The target was a DUF4926 domain-containing protein from Entotheonella, or possibly one domain of it, and the binder was a nanobody (VHH).

Target sequence: MMQKKPTCYDVVAVLQDVPDQGVKAGWVGTVVEVLDEDIFLVEFADTQGRTLLLPTLSGKKLLVLDALHAELTPV

Starting nanobody: QVQLVESGGGLVQAGGTLKLSCAASGSTFIAEWMAWYRQAPGKQRELVASINNIGGTTYADSVKGRFTISKDNAENTLYLRMNSLKPEDTAVYYCKAIFDSGGRLSEYWGQGTQVTVSS

The predicted pose of the binder on its target:
């Protein structure tokens, strides 16, 4: 079974570097818009909430953390 | 109160070139992300190209290699250079911008500009 498709406000991890969008694997951001079937706008913000980067990423390069949240931490 | 105004549309023969502009007014902030969308009659609006605040671009497969998106941050103006135009590129082209104001993202749309490509 494939992972959950990202939707607005999901927290996602980047699975691989996307140099043309300025992101690296392991970065965590928030989906702010679904642009197309497999294209998402993801916000990476500083600690003050200001947008640092707003890349456009394929869902194939994203892992939805909220879909796994109940099982990602020791519970 | 941000306003986006598109220009540069018109009638062009197949194989021709057009350059669309989208000027953003009413904000002192640079847009975090801007894009061109298009909507042909009877079709859903589709993303054509996007550009973010570090120059990262995306293109729909149908326009890749023919269209070029660019942005002038000093004038807060988005451009779309469309080469090798085809009749299937006929649509209303819309500008979209996302701004960060006080830690909140707000989106704005332009009114659209008609591009008609004759065979």
């Amino acid at each position: 079974m494939m992972q959950k498709k990202p939707t607005c406000y999901d927290v996602v991890a980047v699975l691989q570097d996307v140099p043309d969008q300025g992101v690296k694997a392991g970065w965590v951001g928030t989906v702010v818009e679904v642009l197309d079937e497999d294209i998402f706008l993801v916000e990476f913000a500083d600690t003050q909430g200001r947008t640092l980067l707003l890349p456009t990423l394929s869902g194939k390069k994203l892992l939805v953390l909220d879909a796994l949240h109940a099982e990602l931490t020791p519970v | 109160q941000v306003q986006l105004v598109e220009s540069g549309g018109g009638l062009v023969q197949a194989g021709g070139t057009l350059k669309l502009s989208c000027a953003a007014s009413g904000s002192t902030f640079i847009a975090e992300w801007m894009a061109w969308y298009r909507q042909a009659p009877g079709k859903q609006r589709e993303l054509v190209a996007s550009i973010n605040n570090i120059g990262g671009t995306t293109y729909a497969d149908s326009v890749k290699g023919r269209f070029t998106i660019s942005k002038d941050n000093a004038e807060n103006t988005l451009y779309l250079r469309m080469n090798s135009l085809k009749p299937e590129d006929t649509a209303v082209y819309y500008c979209k911008a996302i701004f960060d104001s006080g830690g909140r993202l707000s989106e704005y749309w332009g009114q659209g500009t008609q591009v008609t490509v004759s065979s």

The site combined strand residues V32, E33, L35, D36, I39, L41, E43 and T56 with a leucine-rich loop stretch from T51 to P55. Helical D20 and Q21 and loop residues G22 and G49 completed it. Numbering here is sequential along each chain and follows no antibody scheme.

All structures and outcomes were computed, and none was tested by experiment. Each design was built on, and compared with, the best one so far, called the reference. The starting nanobody was the first reference.

D100Q, in the binder's CDR3, was predicted to make little difference to binding. The aspartate had rested against target T51 and hydrogen-bonded to its backbone. Glutamine kept both interactions, added a hydrogen bond to T51 and reached target R50, but binder E32 lost contact with target T51 and L54. Gains and losses may have cancelled, and the substitution was not kept.

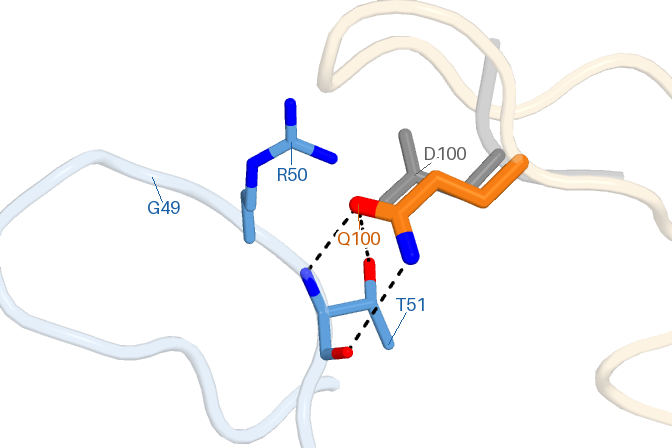
D100Q beside target G49, R50 and T51, with the old side chain gray, the new one orange and target residues blue. Only one of the repeated predictions is pictured each time, with dashes for its possible hydrogen bonds; the text counts only contacts that most of the models share.

Within the binder's CDR2, N52F greatly decreased the predicted affinity. The asparagine had formed a hydrogen bond to target Q21, whereas the phenylalanine variant could not be placed reliably on the target. A large nonpolar ring probably fitted poorly where a compact amide had sat. Asparagine stayed.

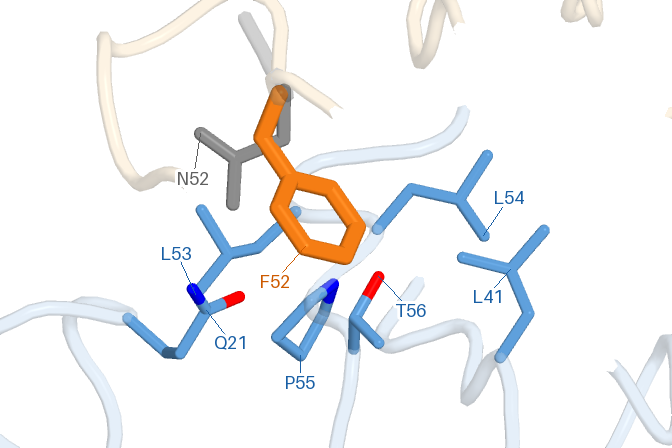
N52F overlaid on the earlier design's pose, near target Q21, L54, P55 and T56.

With N53D, at the next CDR2 position, the computed affinity was neither raised nor lowered appreciably. Asparagine had only grazed target L52 and L53, and aspartate grazed L53 alone. The hydrogen bond from binder N52 to target Q21 disappeared without evident cost. This marginal position seemed to tolerate a charge, but the reference did not change.

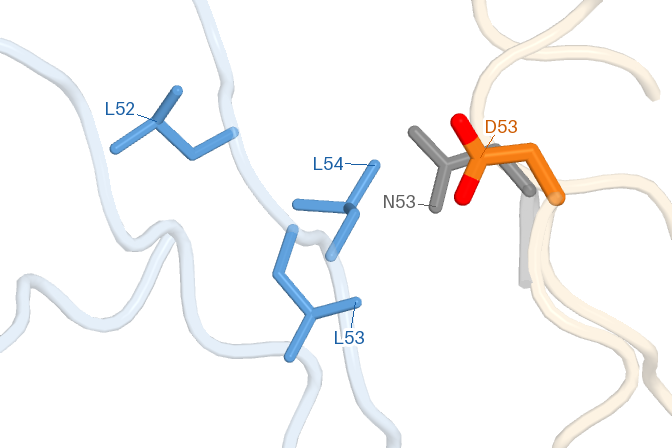
N53D alongside target L52, L53 and L54.

The S50T variant gained predicted affinity. In CDR2, serine had made only glancing contact with target T56, while threonine formed a hydrogen bond to it. Both residues carry a hydroxyl, but threonine's extra methyl group may have held it in a more useful orientation. Although binder E32 lost contact with target L54, this design became the reference.

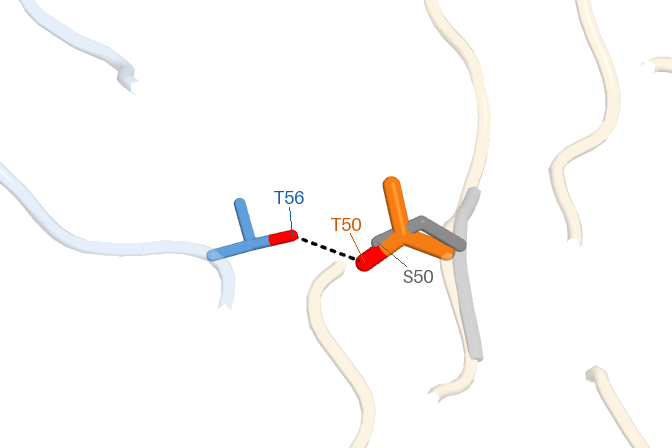
S50T next to target T56.

L105F, in CDR3, was a modelled loss for binding. Leucine had lain against target E43, and phenylalanine extended this contact to target V32 and L54. Elsewhere, however, binder E32 left target T51, binder I98 left target L54, and binder D100 lost its hydrogen bond to the T51 backbone. The ring appeared to make room at its neighbours' expense and was discarded.

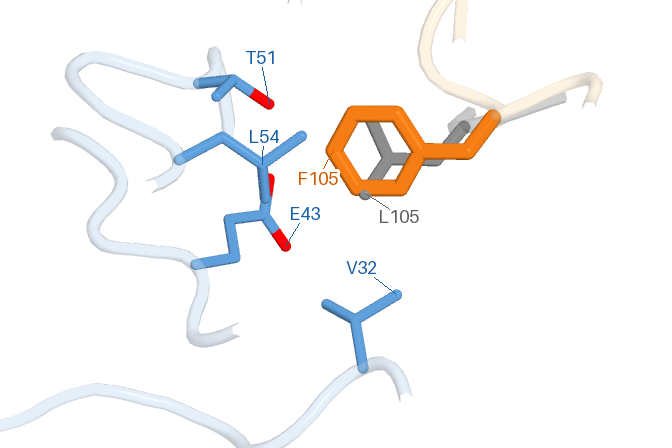
L105F among target V32, E43, T51 and L54.

The paired change N53Q/L105M decreased the binder's predicted affinity. Glutamine turned a faint contact into a hydrogen bond with the backbone of target L52, and methionine reached target T51 and L54 as well as E43. These added contacts did not explain the decline, though longer, flexible side chains generally cost more to immobilize. Neither substitution could be blamed separately, and neither was kept.

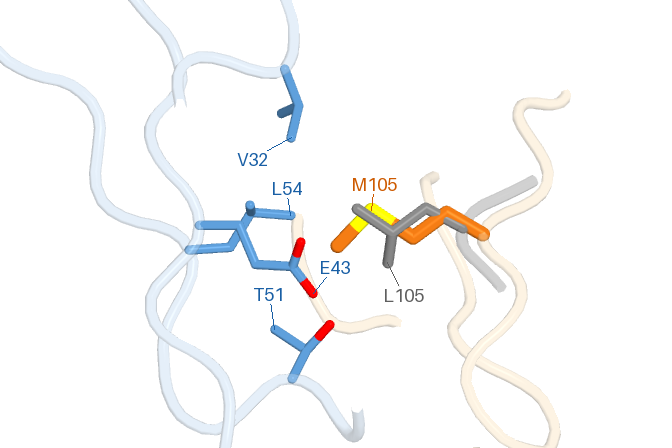
L105M, from the N53Q/L105M design, with target V32, E43, T51 and L54.

For G56N, in CDR2, the expected affinity fell far below that of the reference. Glycine had just brushed target D20 and Q21, and with asparagine no dependable arrangement of the complex emerged. Glycine needs little space and permits unusual backbone angles, either of which may have mattered here. It was retained.

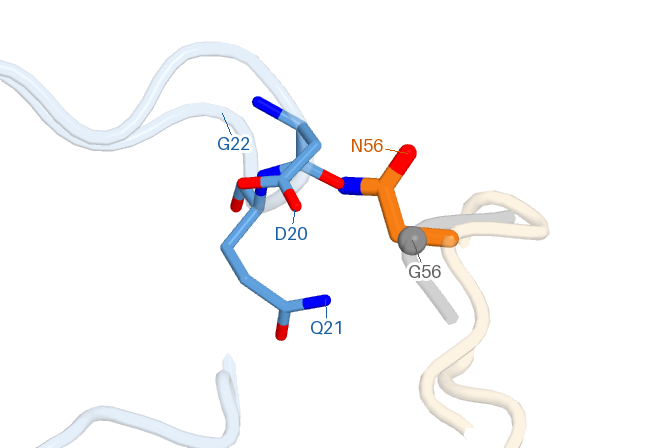
G56N near target D20, Q21 and G22.

The T58Y/D100T variant gained affinity in the prediction and became the reference. In CDR2, tyrosine preserved the threonine's contact with target T56 and extended to I39, a hydrophobic partner suited to an aromatic ring. In CDR3, T100 gave up the aspartate's hydrogen bond and only skimmed target T51. Binder N52 gained a hydrogen bond to the target L54 backbone, while binder E32 and L105 lost contact with target T51 and E43, respectively. The ring was a plausible source of the gain, but its effect was not isolated.

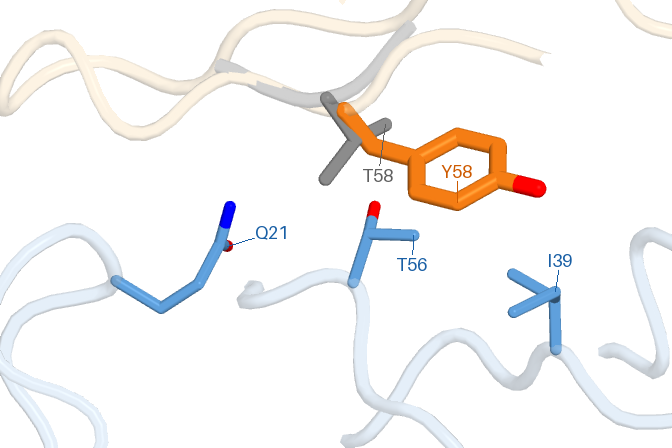
T58Y, from the T58Y/D100T design, with target Q21, I39 and T56.

E32M/E107S was a computed gain for binding. In CDR1, glutamate had leaned on target L54, whereas methionine lay against T51, L52 and L54, a sensible match for a leucine-rich surface. In CDR3, E107 had sat near the like charge of target E33; serine removed that apparent repulsion and made no lasting contact. Binder N53 gained a hydrogen bond to the target L52 backbone and binder L105 met target T51, while binder N52 lost its bond to the target L54 backbone. Either substitution could have helped, and both entered the reference.

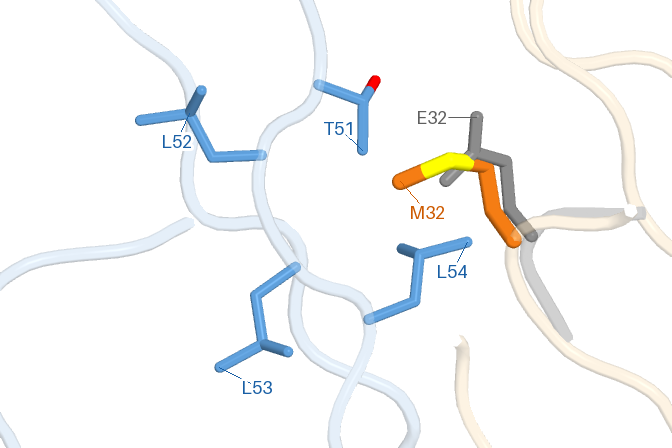
E32M, from the E32M/E107S design, against target T51, L52, L53 and L54.

Within CDR2, T50S/N52A decreased the predicted affinity. Serine still hydrogen-bonded to target T56, but alanine lost the asparagine's bond to target Q21 and hardly reached target L54. Hydrogen bonds from binder W33 to target T56 and from binder N53 to the target L52 backbone also vanished. New ones, from binder Y37 to target E33 and from the binder G55 backbone to target Q21, apparently did not compensate. Since the design also undid the favorable S50T, alanine's share was uncertain. The pair was dropped.

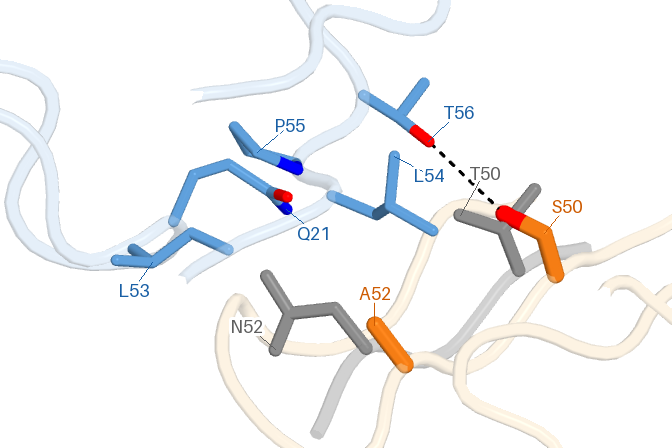
T50S/N52A with target Q21, L54, P55 and T56.

With I54L, also in CDR2, the modelled affinity stayed about level with the reference. Both isomers nestled against target L53, suggesting that this hydrophobic contact was insensitive to where the side chain branched. Isoleucine remained.

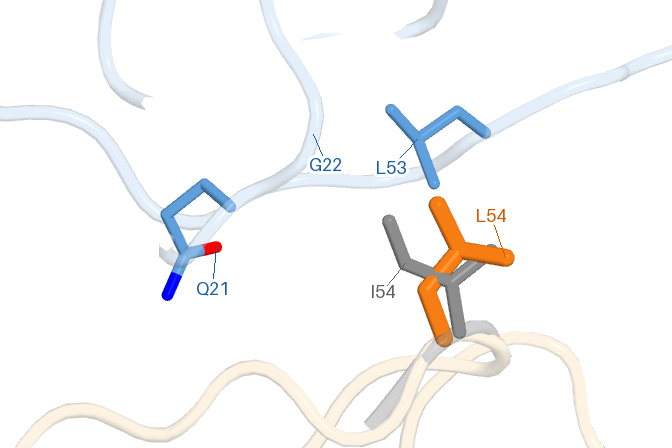
I54L beside target Q21, G22 and L53.

The N52W/I98W variant lost a great deal of predicted affinity. W52 traded the hydrogen bond to target Q21 for contact with Q21, L54, P55 and T56. In CDR3, W98 kept the isoleucine's contact with target L54, added V32 and L41, and hydrogen-bonded to target E33. Binder L105 regained target E43, but the binder T57 backbone lost its bond to target Q21. The broader contact may have reflected crowding, in keeping with N52F, although the tryptophans were not tested apart. Both were set aside.

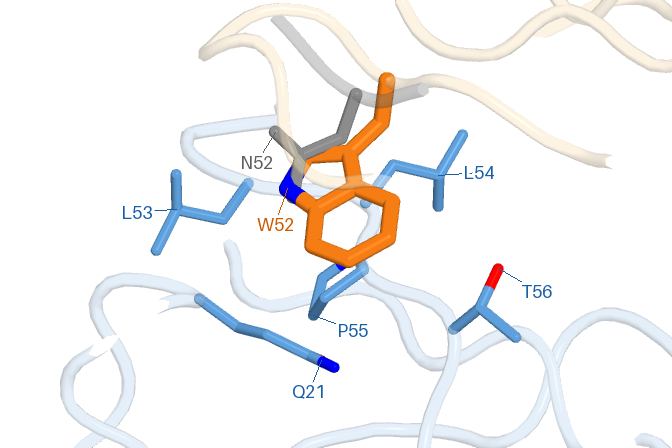
N52W, from the N52W/I98W design, among target Q21, L53, L54, P55 and T56.

T50H/N52I was predicted to be a severe loss for binding. The original side chains had hydrogen-bonded to target T56 and Q21, respectively, and the variant had no trustworthy docked position. Histidine's bulk, isoleucine's nonpolar branch or both may have disrupted this closely fitted polar region. The reference stood.

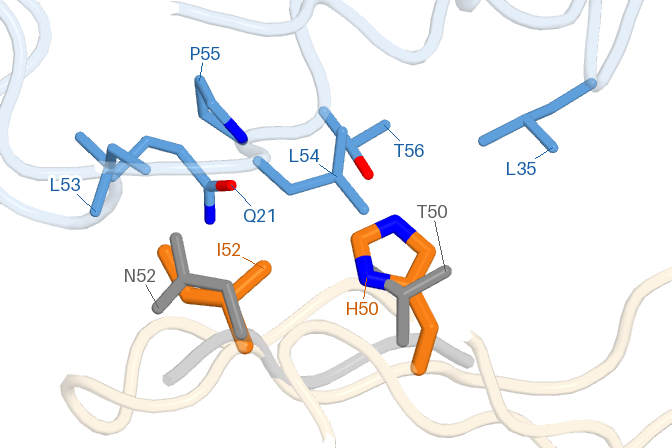
T50H/N52I near target Q21, L35, L54 and T56.

The N52Y/Y58D change sharply decreased the binder's computed affinity, and the way the proteins met became uncertain. It again put a ring in place of the amide that bonded to target Q21, and it substituted a carboxylate for the ring lying on target I39 and T56. Either could have been damaging, and neither was carried forward.

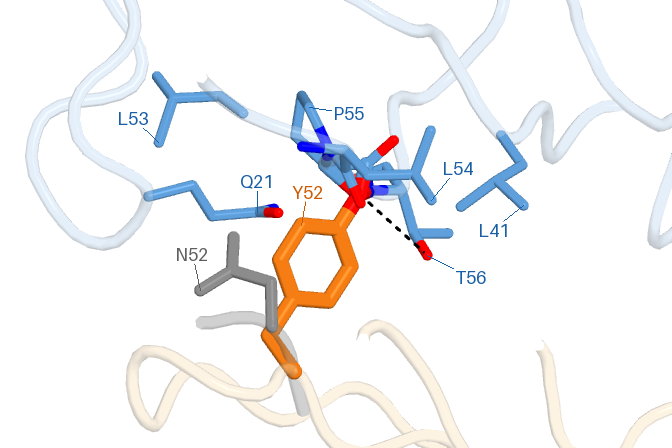
N52Y, from the N52Y/Y58D design, near target Q21, L54, P55 and T56.

For G103F, in CDR3, the expected affinity was essentially unchanged. Glycine had scarcely met target G49, while phenylalanine settled against G49 and R50. There was evidently room for a ring, but the added contact, perhaps too peripheral, brought no clear benefit. Glycine was kept.

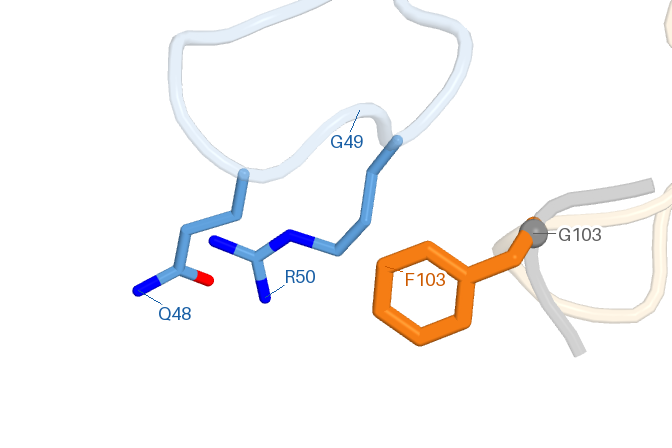
G103F beside target Q48, G49 and R50.

The W33F variant gained predicted affinity. In CDR1, tryptophan had covered target L35, L41 and L54 and hydrogen-bonded to target T56. Phenylalanine retained the leucine contacts without the hydrogen bond. The smaller, wholly nonpolar ring may have fitted the cluster more comfortably, though the contacts alone did not establish why. This design became the reference.

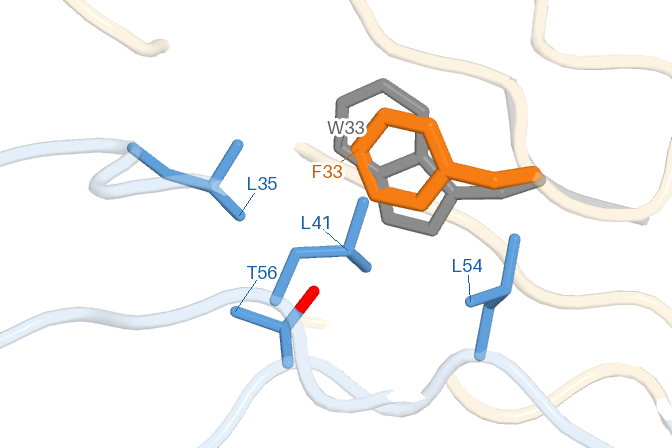
W33F against target L35, L41, L54 and T56.

Y58P was a large modelled loss for binding. Proline gave up the tyrosine's contact with target I39 and only just reached T56. Binder M32 and F33 lost contact with target L52 and L54, respectively, and binder T50 lost its hydrogen bond to target T56, while binder I54 picked up target Q21 and P55. These scattered changes suggested that proline's constrained backbone had shifted the interface, beyond simply removing a ring. Tyrosine stayed.

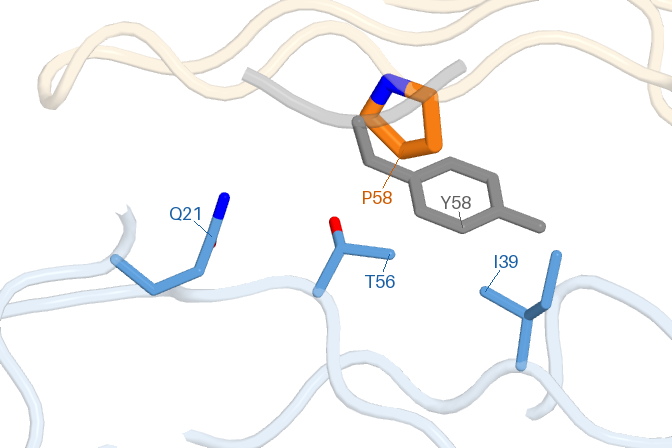
Y58P with target Q21, I39 and T56.

Within the binder, F33K/K96R greatly decreased the predicted affinity and left no credible model of the complex. F33 had sat on target L35, L41 and L54, and K96 in CDR3 had formed a salt bridge with target E33. Arginine conserves the positive charge, so lysine among the leucines was the likelier cause, but the effects were not separated. Neither substitution was retained.

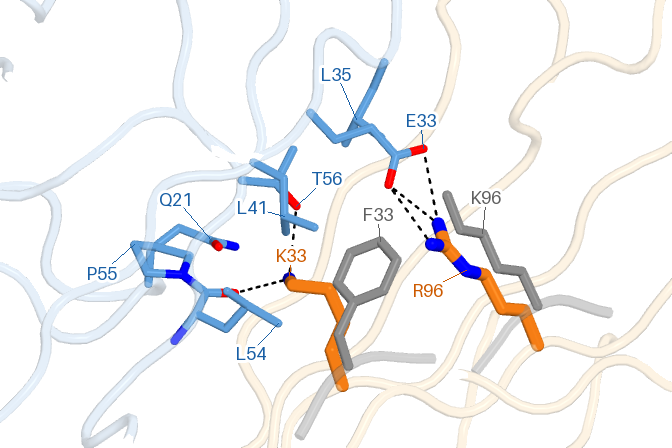
F33K/K96R near target E33, L35, L41 and L54.

With I98V, in CDR3, the computed affinity was neither clearly raised nor lowered. The shorter valine still reached target L54, and binder T50 gained close contact with target T56. Either branched hydrophobic side chain seemed adequate, and the reference kept isoleucine.

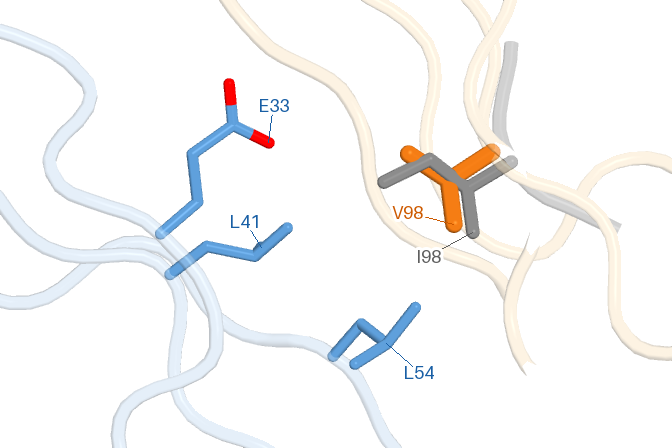
I98V with target E33, L41 and L54.

The best design overall was therefore the one established by W33F, carrying E32M/W33F/S50T/T58Y/D100T/E107S. It was predicted to bind far better than the starting nanobody, with a confidently modelled interface.

Final nanobody: QVQLVESGGGLVQAGGTLKLSCAASGSTFIAMFMAWYRQAPGKQRELVATINNIGGTYYADSVKGRFTISKDNAENTLYLRMNSLKPEDTAVYYCKAIFTSGGRLSSYWGQGTQVTVSS

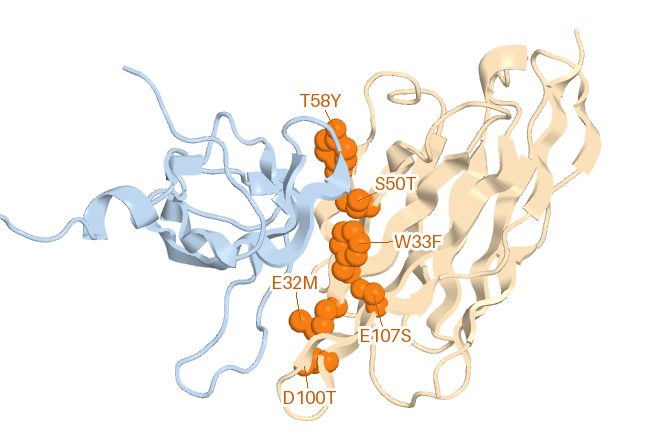
The whole final complex, with the target pale blue, the binder pale orange and side chains that differ from the start shown as orange spheres.

The predictions favored moderately sized hydrophobic side chains over the target's leucines. Binder F33 covered target L35, L41 and L54, with binder M32, I98 and L105 also converging on L54. Around them, binder I54 met target L53, framework L47 met target L35 and D36, and binder Y58 spanned target I39 and T56. Leucine at binder position 54 and valine at 98 served about equally well.

The favored polar contacts were compact: binder T50 to target T56, binder N52 and the T57 backbone to target Q21, and binder N53 to the target L52 backbone. Near target E33, the best design kept the positive K96 and had a neutral residue at 107, although neither choice was tested alone.

The predictions argued against aromatic bulk at binder positions 52 and 105, asparagine in place of G56, proline at 58 and, less certainly, a charge at 33 or 58. Extra contact from positions 100 and 103 brought no clear gain. Across this site, predicted binding seemed to depend more on how well a side chain fitted with its neighbours than on how much of the target it touched.